User: The target is a glyoxalase-like domain-containing protein from Cyanophyceae.

Target sequence: MCVDVGAEIANDLIALGLREGTANIHPGQGTSNRRFFFHNAMLELLWVHDPEEAIADLTRPTHLWERWQNRQSECPFGICLRPTASGSNSMAFPHWTYQPVYLPEPLSIAMGTNSDILSEPLLFQTPFGQRSDQYSPDKAQPIKHPIGWREVTRVELIQPMTNSPSPALQAVLGTAQVSRRIGNHHGIALGFDGEQSGQHIDCRPGLPLIFSW

Starting binder sequence: SNVKEDLRKMLKRYAKSFANLLDDYEDLTDDQFEKLKKNQLEYVKMRFKRYADKNGDDYDDLLEDEDFQEIKSILENAKSEAELKEKMKEFYEQ

Predicted structure:
């Protein structure tokens, strides 16, 4: 999720009852984040801190620079997928290989072929596939939140346009892990714990996020 | 105006960030670990080169900086991800 420099809006998530995890800077990519961890997923609030690294030849094909610059008018978020424990890397979305400076070869990131389509979410798969609740104790993150949200059980894209999805987005939607609906603005609806409480919070316009639980 | 302090602040931010980033990796092979260390040293050198060019400083002189030499030594000599993290933490906490 692309946000303003320093991710001050993360303080609103803390006020809602989320505990913040560790922040990262990605050397060579020019991006920084603040992160919130759930049992099975992580929410990343990301900004460009170093435009020179973001526009460098290695990083530019990700379009992270353009996506961050246009975060108010285009799609401000991405979806990172991990393989299931039973699968080979068989989640096939059309992709290209991104080799960031911060990952040693042969570790790489699979980037969707839609990376240059700013109206679609950035799609990618990291080389590590561990759930947050399975991290070793020395790497563990805060996954218990005062608000009580544990697992993400629904991810729904909200798109303002009716254009046919790119081949990469269509492949991700075909997995039934992510649904899509038409709305007035770009957004994501996240459902927690099977949404048994019937509650929701709409964080718009500050964050293009709707939480349901 | 204070080059030494600027470089120290940059290196402390780098060390803290890299220590956190190590927590995101699963276990690396020995070859991947050596490649990671090499790539990180080249990244720090690139940051120094950009600083030198922007401020009109001599790049080779900046590489003689005591804090840079300490980071270089950590990256060249650490034998495990755990040692890397520990040494980087010691660096940014001083």

All structures and effects discussed here are computational predictions, not measurements.

Explain what L21R/E26D does to the binding of the binder.

Reply: It leaves predicted binding about unchanged. In binder helix 1, Arg21 keeps the leucine's contact with target Pro27 and adds a hydrogen bond to the backbone of target Ile25. In the following loop, the shorter Asp26 still rests against target Phe128. The extra bond brings no net gain, and the starting design remains the running best.

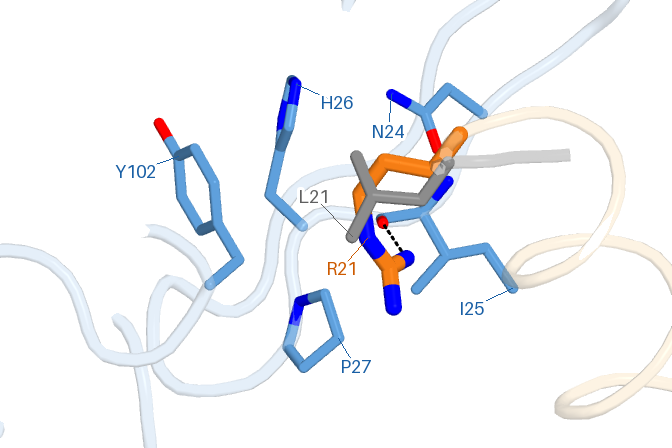
L21R beside target Ile25, Pro27 and Tyr102, with the old side chain gray, the new one orange and target residues blue. The close-ups each come from a single predicted structure, whose polar contacts are dashed; some don't hold up in repeat predictions, and the text doesn't count them.

User: Predict the consequence of L21E/L28A/Q32F for target engagement.

Reply: Probably far weaker engagement, with no reliable bound structure. Originally, binder Leu21 meets target Pro27, the binder's loop residue Leu28 meets target Pro104, and Gln32 in binder helix 2 lies along target Pro104, Pro106 and Leu107. Replacing both leucines may remove useful nonpolar cover from the proline rings, though the substitutions cannot be judged separately.

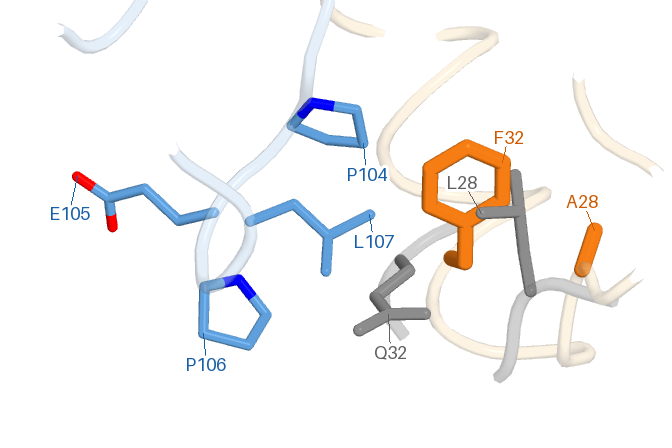
Q32F and L28A near target Pro104, Pro106 and Leu107.

User: Does S17T/D23V/Y43M improve binding, or is it a liability?

Reply: It's a large predicted liability, leaving the placement uncertain. In binder helix 1, Ser17 touches target Ile25 and Asp23 touches target Lys139. Tyr43, in binder helix 2, covers target Pro27 and Gly28 and hydrogen-bonds to Glu53. Methionine lacks its ring and hydroxyl, and valine removes a negative charge beside a lysine; either could contribute.

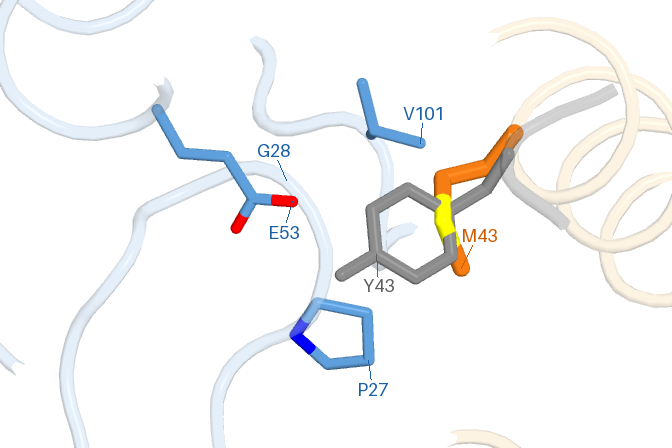
Y43M near target Pro27, Gly28 and Glu53.

User: Could Y25M/K35R give the binder a tighter hold on the target?

Reply: No, the modelled hold stays similar. In the binder's loop, Met25 gives up the tyrosine's contact with target Leu103 and its hydrogen bond to the target Tyr102 backbone, but keeps target Phe128 and a backbone bond to Lys139. In binder helix 2, Arg35 stays against target Glu105 and adds a bond to its backbone. Gains and losses may cancel, and neither substitution is kept.

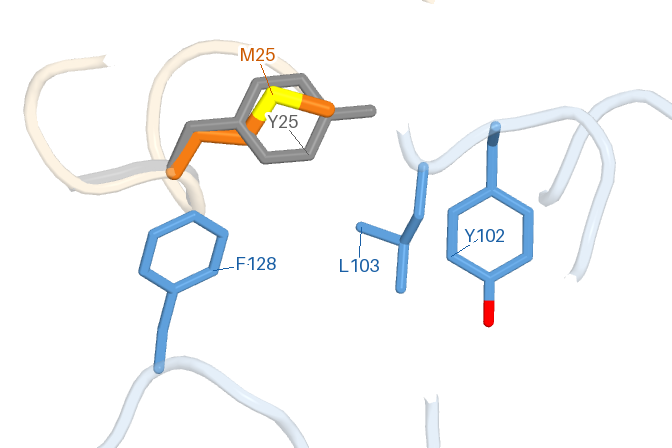
Y25M beside target Tyr102, Leu103 and Phe128.

User: Would the binder bind better or worse after D24K/L36M/K85M?

Reply: Much worse, apparently, since no convincing complex is predicted. Asp24 in binder helix 1 hydrogen-bonds to target Asn24 and forms a salt bridge with target Arg35, so lysine would set like charges together. That is a plausible cause, but the mutant also alters binder Leu36, which sits on target Pro104, and Lys85 in binder helix 5, which grazes target Asp138.

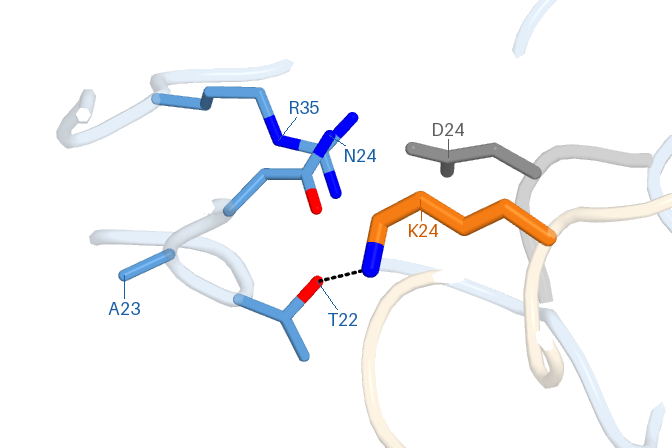
D24K near target Asn24 and Arg35.

User: Explain what K35N/Y43H/R50M does to the binding of the binder.

Reply: It severely impairs predicted binding, and no dependable arrangement emerges. All three positions lie in binder helix 2. Arg50 forms salt bridges with target Asp50, Glu52 and Glu53, which neutral methionine cannot do. Histidine may fall short of the tyrosine's reach to target Glu53, and asparagine removes the positive charge beside target Glu105.

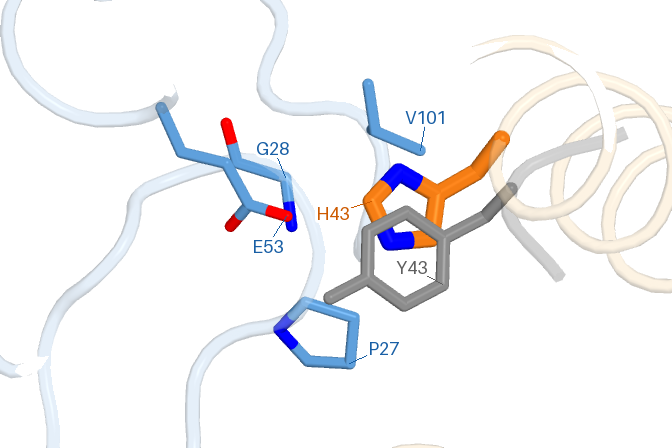
Y43H near target Pro27, Gly28 and Glu53.

User: Predict the consequence of D23E/L36V for target engagement.

Reply: Probably much weaker engagement, without a trustworthy docked structure. Binder Asp23, beside target Lys139, keeps its charge but grows longer. Binder Leu36 becomes a shorter, beta-branched residue that may miss target Pro104 and suits a helix less well. These mild changes do not clearly explain so large a drop.

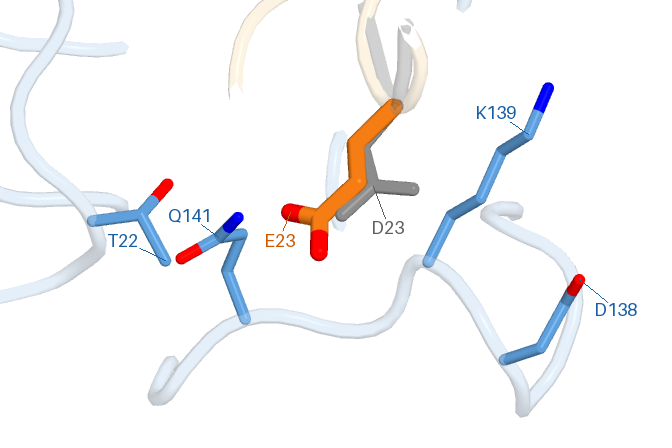
D23E near target Asp138, Lys139 and Gln141.

User: Does K35E/R50A improve binding, or is it a liability?

Reply: It's a serious liability in the predictions, which find no firm placement. Binder Glu35 would put a negative charge beside target Glu105, while Ala50 cannot bridge to target Asp50, Glu52 and Glu53. Both make binder helix 2 less positive where the target is acidic, a likely reason for the loss.

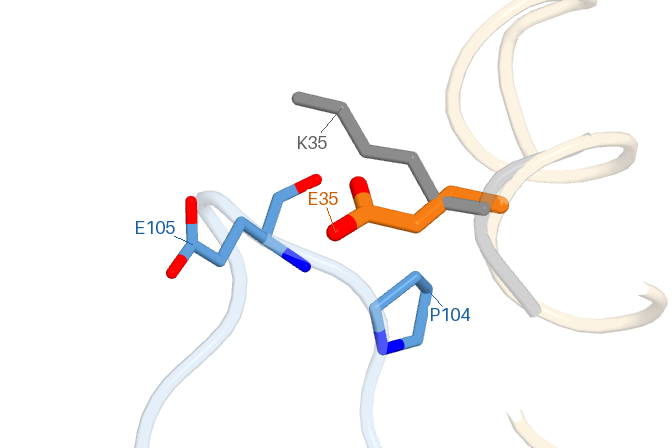
K35E near target Pro104 and Glu105.

User: Could E26D/Y43D/R47Y give the binder a tighter hold on the target?

Reply: No, a far looser hold is expected, with the binding geometry unresolved. E26D, beside target Phe128, was tolerated earlier, so suspicion falls on binder helix 2. There, Asp43 would replace the ring over target Pro27 with an acid near target Glu53, while R47Y removes a positive charge at the edge of that same glutamate.

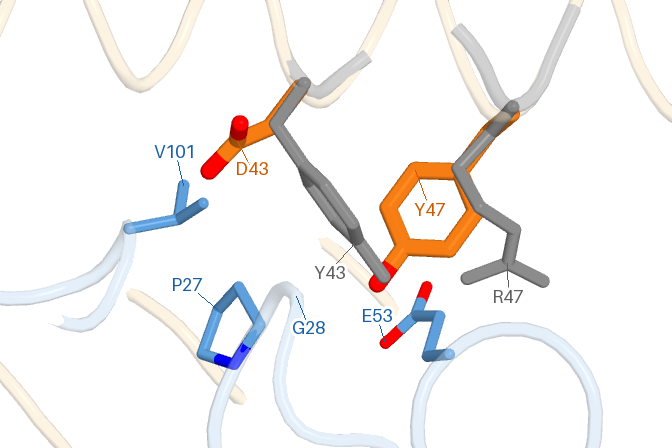
Y43D and R47Y laid onto the earlier design's pose, near target Pro27, Gly28 and Glu53.

User: Would the binder bind better or worse after D6E/R13I?

Reply: Better, by prediction, and this mutant becomes the running best. Both positions are in binder helix 1. Residue 6 makes no lasting target contact as either acid, and Ile13 only brushes target Ile25, as the arginine did. A nonpolar neighbour may suit that isoleucine, but the contacts do not explain the gain.

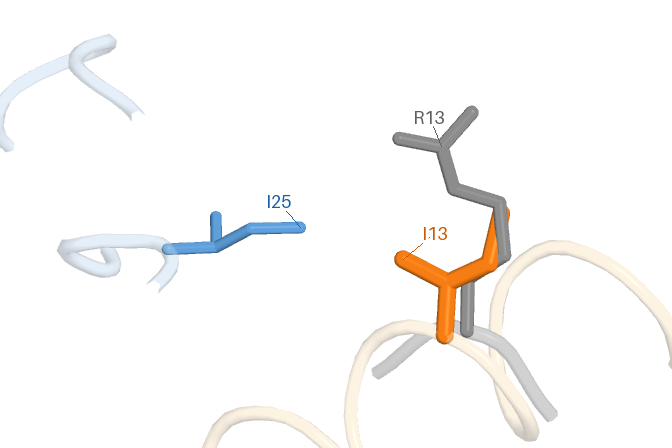
R13I beside target Ile25.

User: Explain what D57V/I71V does to the binding of the binder.

Reply: It leaves computed binding essentially unchanged, so the running best stands. Binder residue 57 is in a loop and residue 71 in helix 4. Neither holds a steady contact with the target before or after, which fits the neutral result.

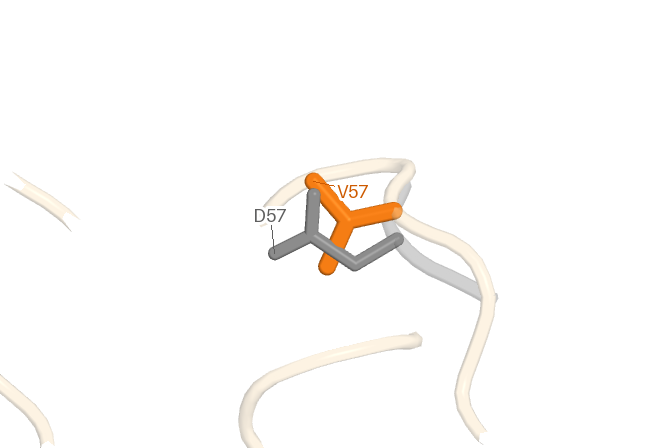
D57V, with no target residue close enough to draw.

User: Predict the consequence of S17T/E26Y/R47Y for target engagement.

Reply: Probably far weaker engagement. In the running best, binder Ser17 hydrogen-bonds to the target Ile25 backbone, and binder Glu26 to the backbones of target Gly129 and Gln130. Thr17 stays against Ile25 but loses its bond, and Tyr26 keeps the Gly129 bond but loses the one to Gln130. Binder Tyr47 drops the arginine's faint contact with target Glu53, and binder Leu28 leaves target Pro104. New salt bridges elsewhere evidently do not compensate.

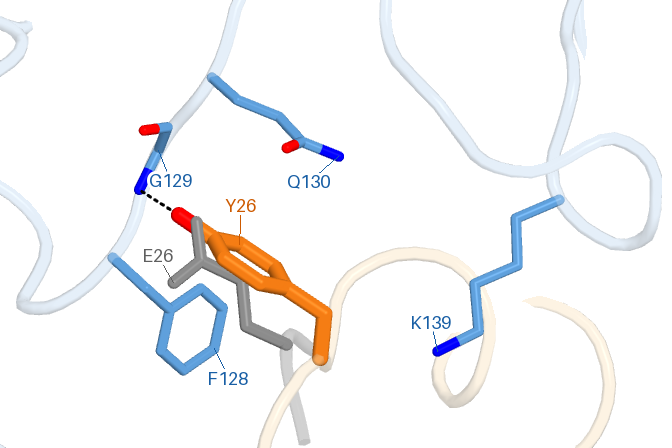
E26Y beside target Phe128, Gly129 and Gln130.

User: Does S17G/Q32E/D58S improve binding, or is it a liability?

Reply: It improves predicted binding and becomes the running best. Binder Gly17 gives up the serine's hydrogen bond and only skims target Asn24 and Ile25, while binder Leu21 gains a backbone bond to target Asn24 and leaves target Pro27. Removing a side chain may let helix 1 settle differently. Binder Glu32 keeps the glutamine's contacts with target Pro104, Pro106 and Leu107, and Ser58, in a binder loop, stays off the interface. No single substitution can take the credit.

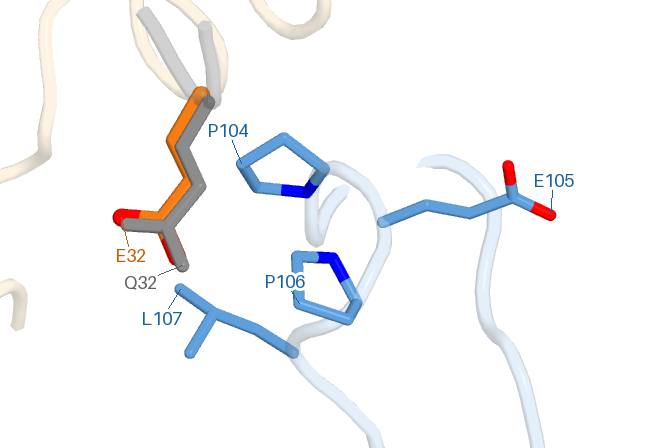
Q32E beside target Pro104, Pro106 and Leu107.

User: Could N39H/Q40L give the binder a tighter hold on the target?

Reply: Yes, a tighter modelled hold, making this the running best. In binder helix 2, Asn39 only grazes the target's loop, whereas His39 hydrogen-bonds to the backbones of target Val101 and Leu103 and to Glu105. Binder Leu40 retains only a light touch on target Pro27. Elsewhere, binder Phe18 meets target Pro27, binder Arg47 pairs with target Asp50, and binder Lys85 bonds to the target Asp138 backbone, though some other contacts go. The histidine's bonds are a plausible source of the gain, but it is not tested alone.

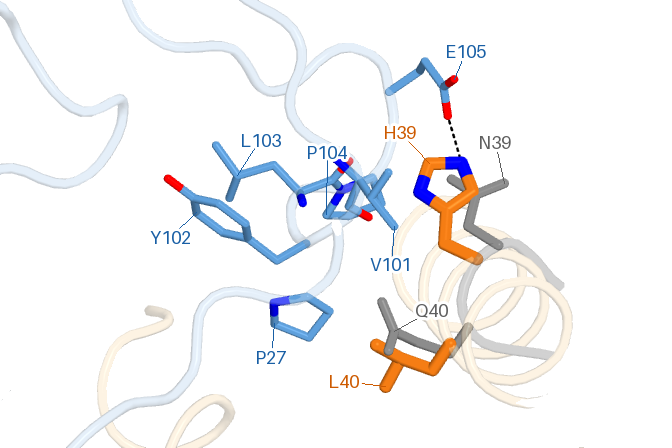
N39H and Q40L beside target Pro27, Val101, Leu103 and Glu105.

User: Would the binder bind better or worse after E32W/L36I/Y43E?

Reply: Far worse, according to the predictions. Binder Trp32 keeps target Pro104 and Pro106 but loses Leu107, and binder Ile36 hardly reaches Pro104. Binder Glu43 still meets target Pro27 and bonds to the Gly28 backbone, but loses the tyrosine's bond to Glu53, perhaps through charge repulsion. Binder Glu26 also lets go of target Phe128, suggesting a wider shift.

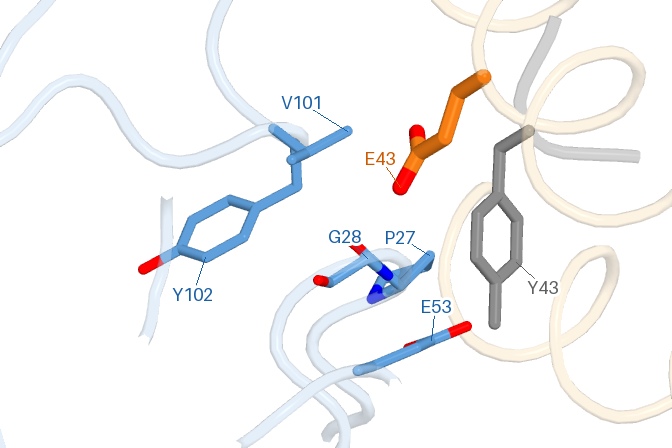
Y43E near target Pro27, Gly28, Glu53 and Val101.

User: Explain what N20A/D24S does to the binding of the binder.

Reply: It leaves expected binding much the same and is not carried forward. In binder helix 1, Ala20 loses the asparagine's hydrogen bond to the target Ala23 backbone. Binder Ser24 still bonds to target Asn24 and replaces the salt bridge to target Arg35 with a hydrogen bond. Taken with the D24K mutant, this suggests the position needs no negative charge but may reject a positive one.

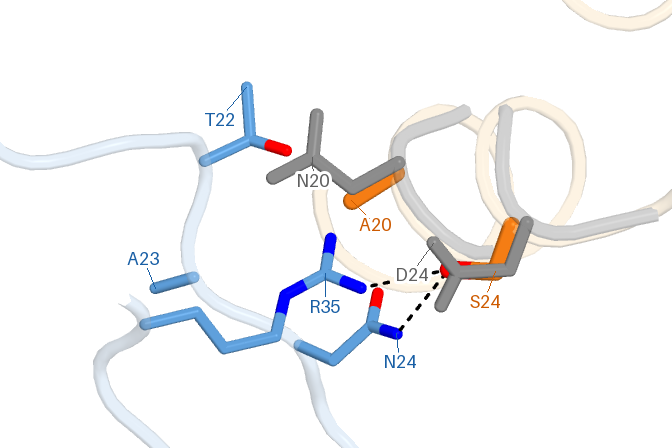
D24S and N20A beside target Ala23, Asn24 and Arg35.

User: Predict the consequence of E32F/E81M for target engagement.

Reply: Probably much weaker engagement. Binder Phe32 touches target Pro104 and Leu107 but misses Pro106, and binder His39 loses its bond to the target Leu103 backbone. In binder helix 5, Met81 cannot keep the glutamate's salt bridge with target Lys139. Either a poorly fitting ring or the lost charge pair could be responsible.

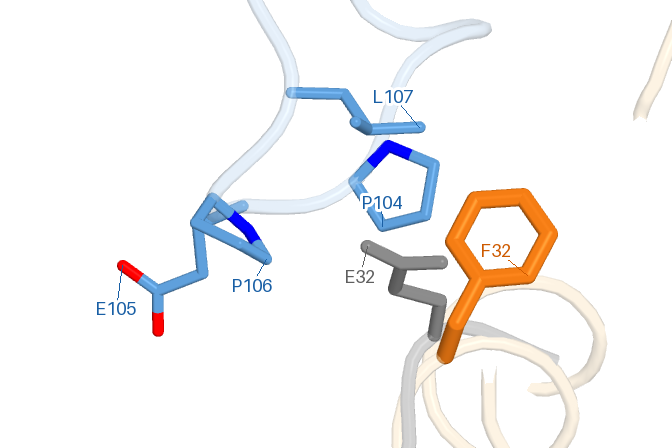
E32F near target Pro104, Pro106 and Leu107.

User: Does E32D/Y43K improve binding, or is it a liability?

Reply: It's a major predicted liability. Binder Asp32 loses steady contact with target Pro104, Pro106 and Leu107, probably because it is too short. Binder Lys43 rests on target Val101 instead of Pro27, Gly28 and Glu53, despite a charge that could attract the glutamate. Binder Glu26 also loses its bonds to the target Gly129 and Gln130 backbones.

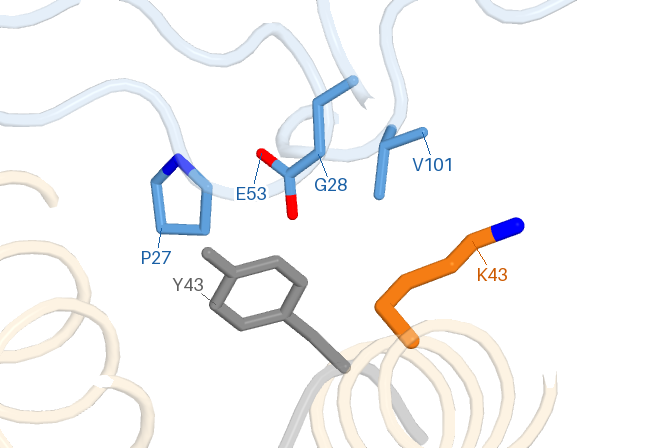
Y43K near target Pro27, Gly28, Glu53 and Val101.

User: Which design is best overall?

Reply: The one carrying D6E/R13I/S17G/Q32E/N39H/Q40L/D58S. It is predicted to bind far better than the starting design, with a confidently modelled interface.

Final sequence: SNVKEELRKMLKIYAKGFANLLDDYEDLTDDEFEKLKKHLLEYVKMRFKRYADKNGDSYDDLLEDEDFQEIKSILENAKSEAELKEKMKEFYEQ

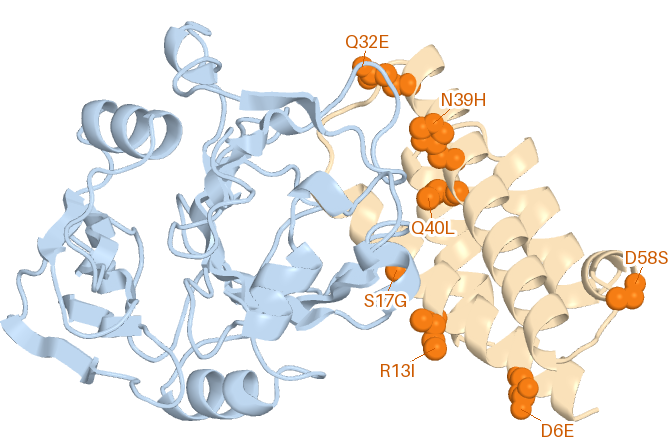
The whole final complex, with the target pale blue, the binder pale orange and side chains that differ from the start as orange spheres.

User: What does this target want from a binder?

Reply: The predictions favor a helix that matches two target surfaces. Along the target's loop from Val101 to Leu107, they favor binder Glu32 or Gln32, Leu36 against the proline, a basic residue at 35 and His39 for hydrogen bonding. At the target's acidic patch of Asp50, Glu52 and Glu53, they favor binder Arg47 and Arg50, with Tyr43 spanning from target Pro27 to Glu53.

Elsewhere, the favored binder has glycine or serine at 17, aspartate or serine at 24 facing target Arg35, Tyr25 or Met25 and an acidic residue 26 against target Phe128, and Asp23, Asp27 and Glu81 around target Lys139.

Every mutant replacing binder Asp23, Leu36, Tyr43, Arg47 or Arg50 is predicted to bind far worse, as are those with threonine at 17 or an aromatic residue or aspartate at 32. These substitutions always come with others, so individual blame is uncertain. The predictions argue for avoiding them, and for not setting like charges against target Arg35, Glu53 or Glu105.